# Tuning an antibody Fv against the urokinase receptor

The binder covers a surface of β-strands and adjoining loops on a UPAR/Ly6 domain of the urokinase plasminogen activator surface receptor from Chlorocebus aethiops. All structures and binding effects here are computed, not measured.

Target: LRCMQCKSNGDCRVEECALGQDLCRTTIVRMWEEGEELELVEKSCTHSEKTNRTMSYRTGLKITSLTEVVCGLDLCNQGNSGRAVTFSRSRY

Starting Fv: VH: EVQLVQSGAEVKKPGSSVKVSCKASGYSFDFHWIHWVRQAPGQGLEWIGEILSEVSYANYNQKFKDRATLTVDKSTSTAYMELSSLRSEDTAVYYCARMEYDEDSDDLQNIWGQGTLVTVSS VL: DIQMTQSPSSVSASVGDRVTITCKASQGISNSLAWYQQKPGKSPKLLIYAADKLASGVPSRFSDSGSGTDFTLTISSLQPEDFATYFCQQYLIKPWTFGGGTKVEIK

Numbering is sequential along each chain. The baseline is the best design so far.

## VH E54V/Y101F/D107N

Q: VH E54 touches target T27 and L66 and pairs with R53, close to E68. VH Y101 contacts target T59, while VH D107 has no steady partner. Do these mutations impair predicted binding?

A: Not at all; it's enhanced, and this variant becomes the baseline. VH V54 keeps the target T27 contact, while VH F101 and N107 only graze the surface. Relieving repulsion from target E68 may outweigh the lost salt bridge, though no mutation is isolated.

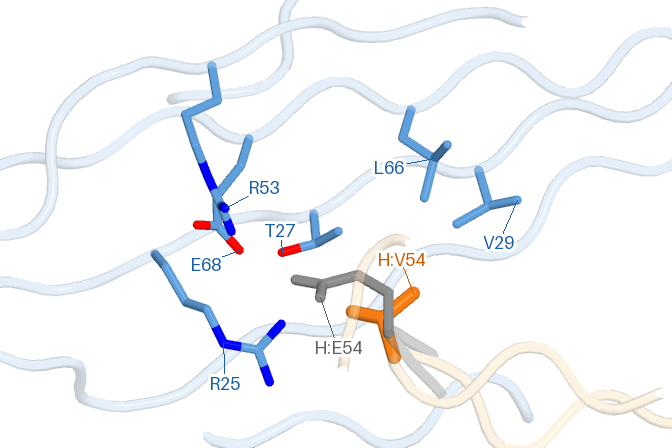
VH E54V near target T27, R53 and E68, with the old side chain gray, the new orange and target residues blue. These views use one predicted model apiece and draw its polar contacts as dashes; some don't hold up in repeat predictions, and the text doesn't count them.

## VH D30Q/W33N/F101M

Q: VH D30 pairs with target K50 and R53, VH W33 rests against target M31, Y57 and K62, and VH F101 grazes target T59. Where does this variant land relative to the baseline?

A: Far below it in the prediction. No reliable pose emerges, so blaming the lost charge or aromatic rings is conjecture.

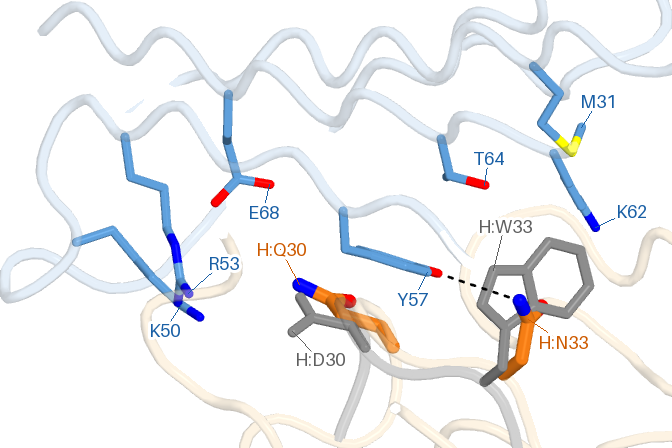
VH D30Q/W33N near target K50, R53 and Y57.

## VH S28E/Y57I/N59W and VL S32N

Q: VH S28 hydrogen-bonds to target R53, and VH Y57 covers target M31, L38 and L40. The other two make glancing contacts. True or false: these mutations would boost affinity.

A: False; predicted affinity stays level, and the baseline stands. The pose shifts: VH E28 takes over the salt bridges of VH D30, while VH I57 and W59 share the hydrophobic patch, suggesting an even trade.

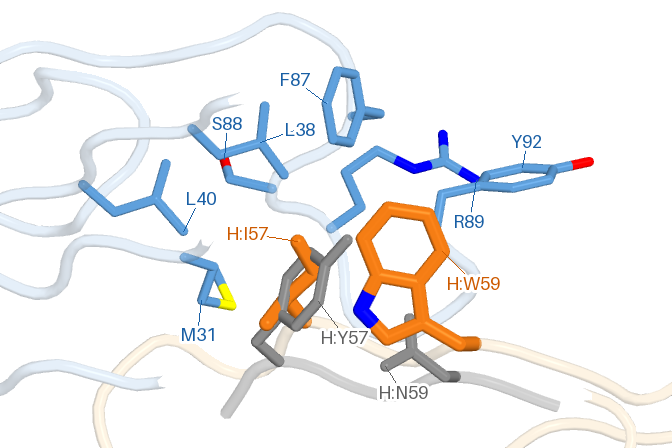
VH Y57I/N59W near target M31, L38, L40 and F87.

## VH W33F and VL I93R

Q: VH W33 contacts target M31, Y57 and K62 and hydrogen-bonds to T64. VL I93 skims target E34 and L61. Is binding impaired by replacing them?

A: No, predicted binding is enhanced, and both mutations carry forward. VH F33 retains target Y57, while VL R93 lies against target L61 and forms a salt bridge with E34. The charge pair, the smaller ring or both could be responsible.

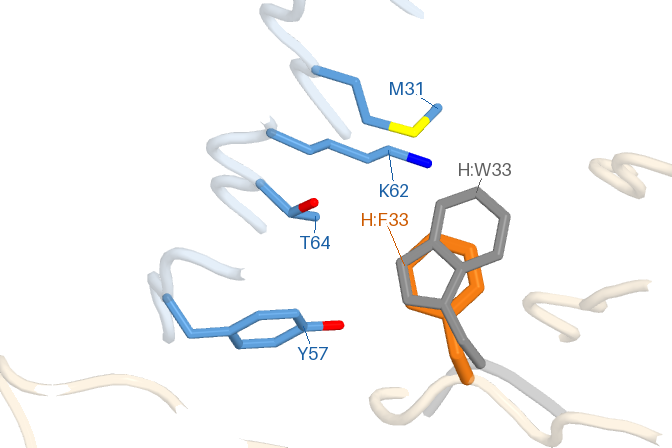
VH W33F near target M31, Y57, K62 and T64.

## VH S28D/M99L

Q: VH S28 now only brushes target R53, and VH M99 lacks a steady contact. Where does this variant land?

A: On par in the prediction, so the baseline stays. VH D28 pairs with target R53, but VH D30 loses its salt bridges, plausibly cancelling the gain.

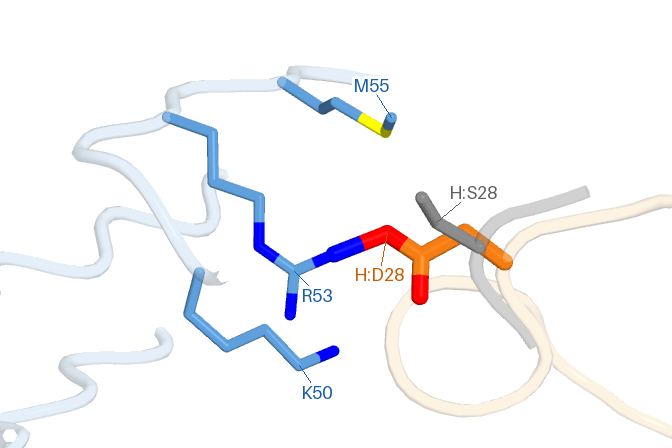
VH S28D near target K50, R53 and M55.

## VH F31S and VL K94L

Q: VH F31 lies across target R53, M55, L66 and E68. VL K94 sits near the like-charged target K62. True or false: this pair would boost affinity.

A: False; predicted affinity goes down. VH S31 hydrogen-bonds to target R53, and VL L94 hardly reaches the target. Lost packing around the ring or removal of the lysine could be the cost.

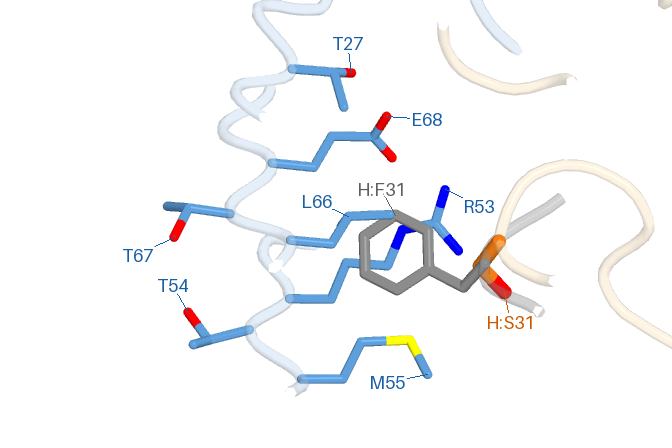
VH F31S near target R53, M55 and L66.

## VH I34M/S53P/S105E

Q: None of these residues steadily touches the target. Is binding impaired by changing them?

A: No, predicted binding is preserved, and the baseline stays. The replacements also lack steady contacts. Elsewhere, VH E103 gains a salt bridge to target R58 as VH D30 loses one to target R53, perhaps balancing out.

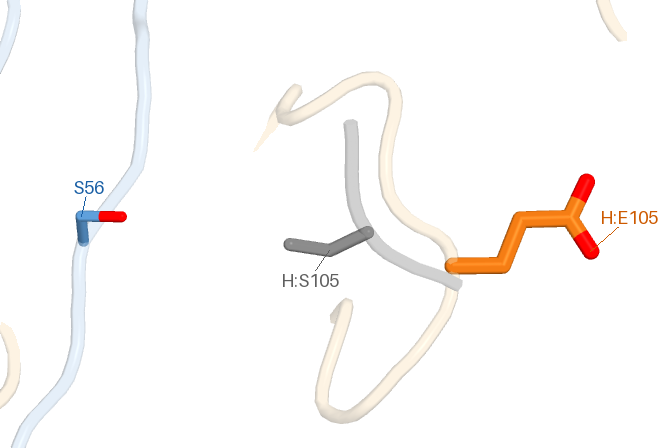
VH S105E near target S56.

## VH F31Q/I34M/S56G

Q: VH F31 covers the patch around target M55, VH S56 hydrogen-bonds to target E42, and VH I34 has no steady partner. Where does this variant fall against the baseline?

A: Below it, as modelled. VH Q31 hydrogen-bonds to target R53 and E68, but VH G56 loses the bonds to target E42, and VH D30 its salt bridges. The new bonds apparently fail to compensate.

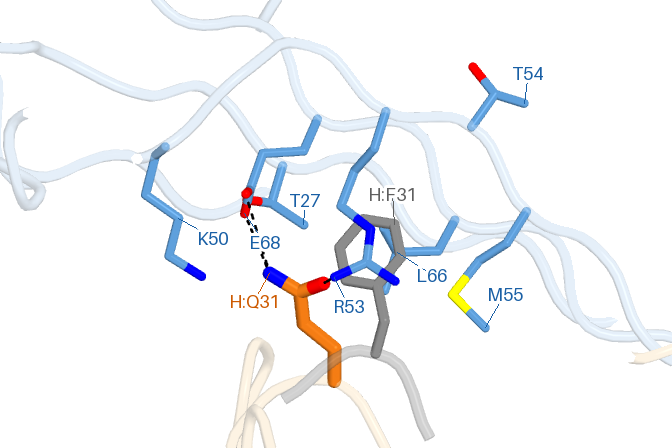
VH F31Q near target R53, L66 and E68.

## VH F33W/V54E/V55I and VL Y91S

Q: VH F33 touches target Y57, VH V54 target T27, and VL Y91 target T59. VH V55 meets target V29, L40 and E42. True or false: these mutations would raise affinity.

A: False; predicted affinity drops sharply. VH W33 and I55 add contacts, but VL S91 loses target T59. VH E54 regains target R53 while again approaching E68, so acid repulsion may contribute.

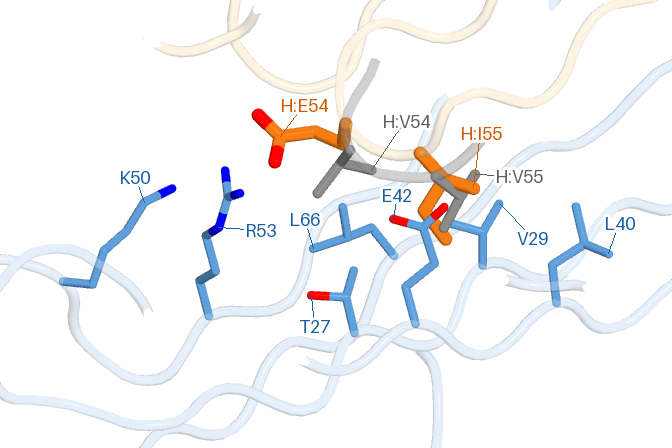
VH V54E/V55I near target T27, V29, L40 and R53.

## VH F29L/V54Q/S56D and VL R93P

Q: VH V54 contacts target R25 and T27, VH S56 bonds to target E42, and VL R93 pairs with target E34. VH F29 has no steady contact. Is binding impaired in this variant?

A: Yes, predicted binding is impaired. VH Q54 adds a hydrogen bond to target E68, but VH D56 keeps only its backbone bond to target E42. VL P93 loses the salt bridge, and neighbouring VL L92 its backbone bond to target L61, suggesting proline disturbs this loop.

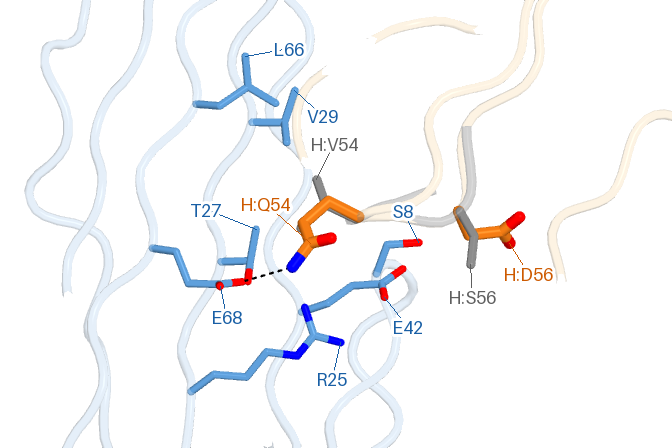
VH V54Q/S56D near target T27, E42 and E68.

## VH S28D/F31S/E100S

Q: VH S28 grazes target R53, VH F31 spans target R53, M55, L66 and E68, and VH E100 lacks a steady partner. Where does this combination land?

A: On par in predicted binding, leaving the baseline unchanged. VH D28 and S100 make no lasting contact. VH S31 touches target M55 and bonds through its backbone to target Y57, which may offset losing the ring.

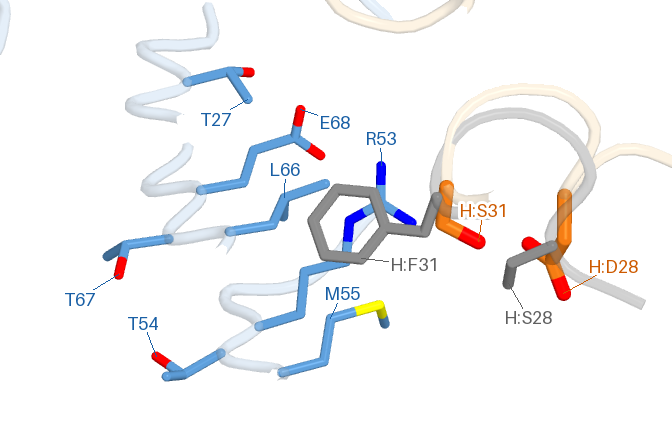
VH S28D/F31S near target R53, M55 and L66.

## VH S28D/F31S/S53P/M99L

Q: Again VH S28 grazes target R53 and VH F31 covers the target M55 patch, while VH S53 and M99 make no steady contact. True or false: this set would boost affinity.

A: True, predicted affinity goes up, and all four mutations join the baseline. VH D28 pairs with target K50 and R53, VH D30 switches to target R25, and VH S31 hydrogen-bonds to target R53 and Y57. Both acids now have partners, a plausible source of the gain. VH P53 and L99 lack steady contacts, so any help from them is probably indirect.

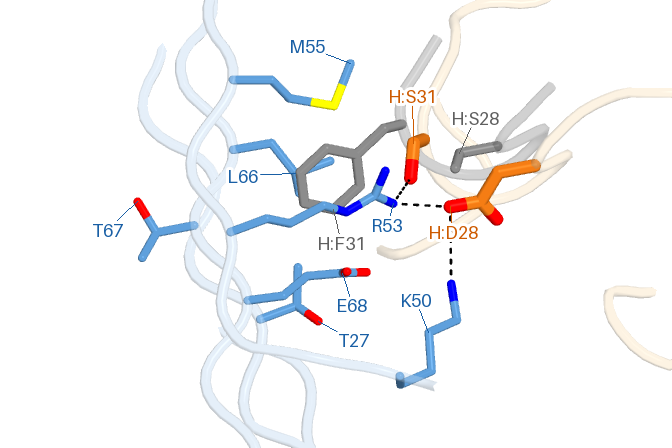
VH S28D/F31S near target K50, R53 and E68.

## VH S31F/V54E

Q: VH S31 bonds to target R53 and Y57, and VH V54 nestles against target T27 and E42. Is binding impaired by these reversions?

A: Yes, severely, in the prediction. VH F31 recovers packing, and VH E54 pairs with target R25, but VH D30 loses that partner. Once more, an acid near target E68 is a likely liability.

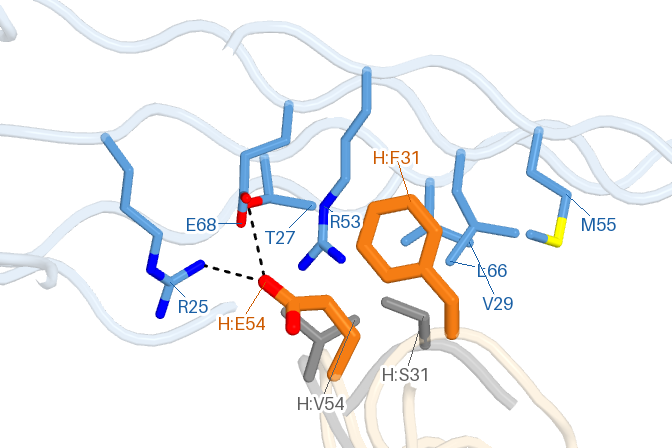
VH S31F/V54E near target R25, T27, M55 and E68.

## VH D30E/S31F/E103D

Q: VH D30 pairs with target R25, VH S31 bonds to target R53 and Y57, and VH E103 has no steady contact. Where does this variant land?

A: On par, as computed, so the baseline holds. VH E30 keeps the salt bridge, and VH F31 exchanges hydrogen bonds for packing. Phenylalanine seems tolerable here, which points toward VH E54 in the preceding drop.

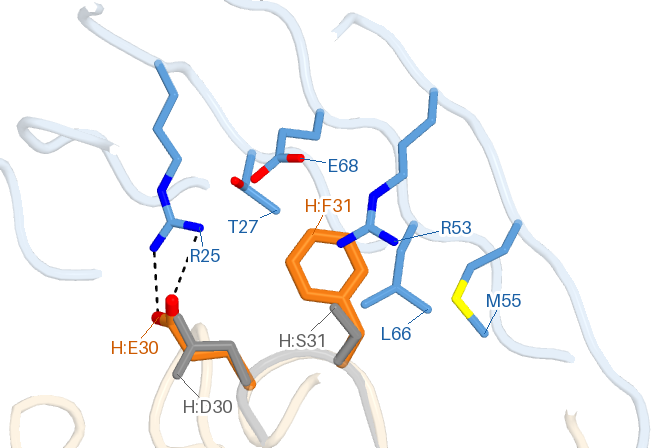
VH D30E/S31F near target R25, R53, M55 and L66.

## VH D28S/V54Q

Q: VH D28 pairs with target K50 and R53, and VH V54 touches target T27 and E42. True or false: replacing both would boost affinity.

A: False; predicted affinity falls steeply. VH Q54 hydrogen-bonds to target E42, but VH S28 has no steady partner and VH D30 loses target R25. The lost charge pairs, the longer polar side chain or both may explain it.

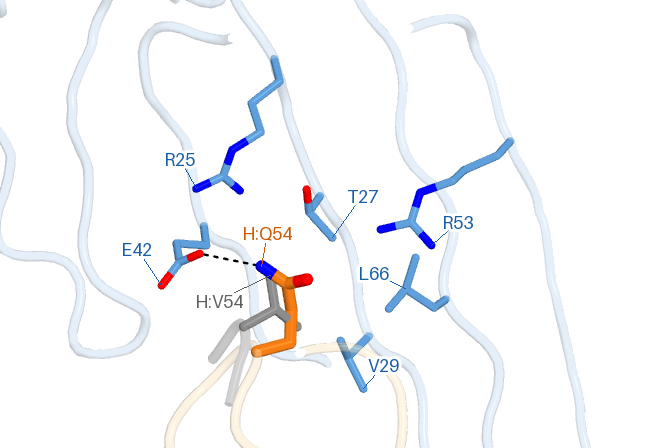
VH V54Q near target T27, V29, E42 and L66.

## VH S31F/F33W/L99M/S105D

Q: VH S31 bonds to target R53 and Y57, and VH F33 rests on target Y57 and T64. The others lack steady contacts. Is binding impaired by these mutations?

A: Yes, modelled binding is impaired. Both new rings add packing, yet salt bridges to target K50 and R25 disappear. Their combined bulk may shift the loop.

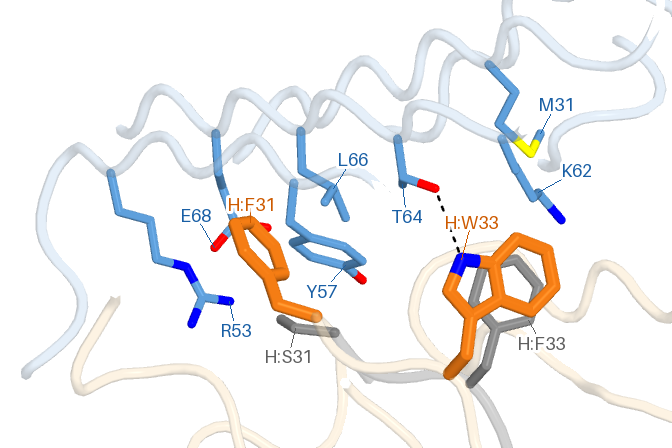
VH S31F/F33W near target M31, R53, Y57 and L66.

## VH I34M/E100S and VL D52N/K94L

Q: VL K94 lies near target K62, and the other three have no steady partners. Where does this variant land relative to the baseline?

A: Below it in predicted binding. VL L94 removes a like-charge pairing and merely grazes target K62, while VH salt bridges to target K50 and R25 vanish. Contacts at the mutated positions don't explain the decline.

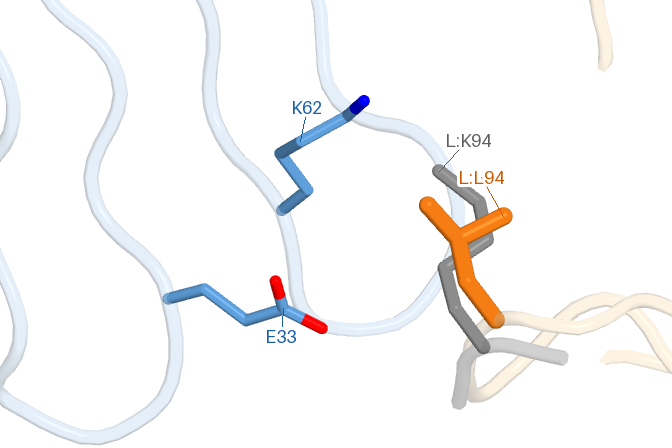
VL K94L near target E33 and K62.

## What this target wants

The best design is the VH S28D/F31S/S53P/M99L variant, which also inherits VH W33F/E54V/Y101F/D107N and VL I93R. It is predicted to bind far better than the start, with a confidently modelled interface.

Final Fv: VH: EVQLVQSGAEVKKPGSSVKVSCKASGYDFDSHFIHWVRQAPGQGLEWIGEILPVVSYANYNQKFKDRATLTVDKSTSTAYMELSSLRSEDTAVYYCARLEFDEDSDNLQNIWGQGTLVTVSS VL: DIQMTQSPSSVSASVGDRVTITCKASQGISNSLAWYQQKPGKSPKLLIYAADKLASGVPSRFSDSGSGTDFTLTISSLQPEDFATYFCQQYLRKPWTFGGGTKVEIK

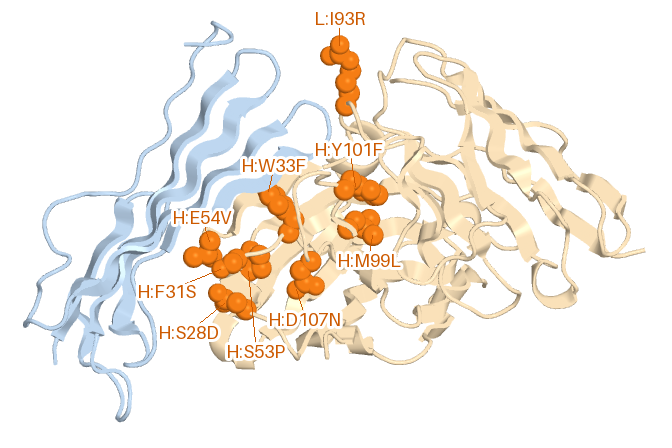
The final complex, with the target pale blue, the binder pale orange and side chains that differ from the start as orange spheres.

The predictions favor acids at VH 28 and 30, facing target K50, R53 and R25. They favor compact hydrophobic residues at VH 54 and 55 against target T27, V29 and L40, and phenylalanine at VH 33 on target Y57. VH Y57 covers target M31, L38 and L40, while VH 31 accepts serine or phenylalanine depending on its neighbours. Arginine at VL 93 complements target E34, VH E50 pairs with target K62, and VL Y91, L92 and W96 hold target T59 through L61.

The predictions disfavor variants with glutamate or glutamine at VH 54, asparagine or tryptophan at VH 33, proline at VL 93, or leucine at VL 94. Because mutations always arrive together, each preference remains an inference.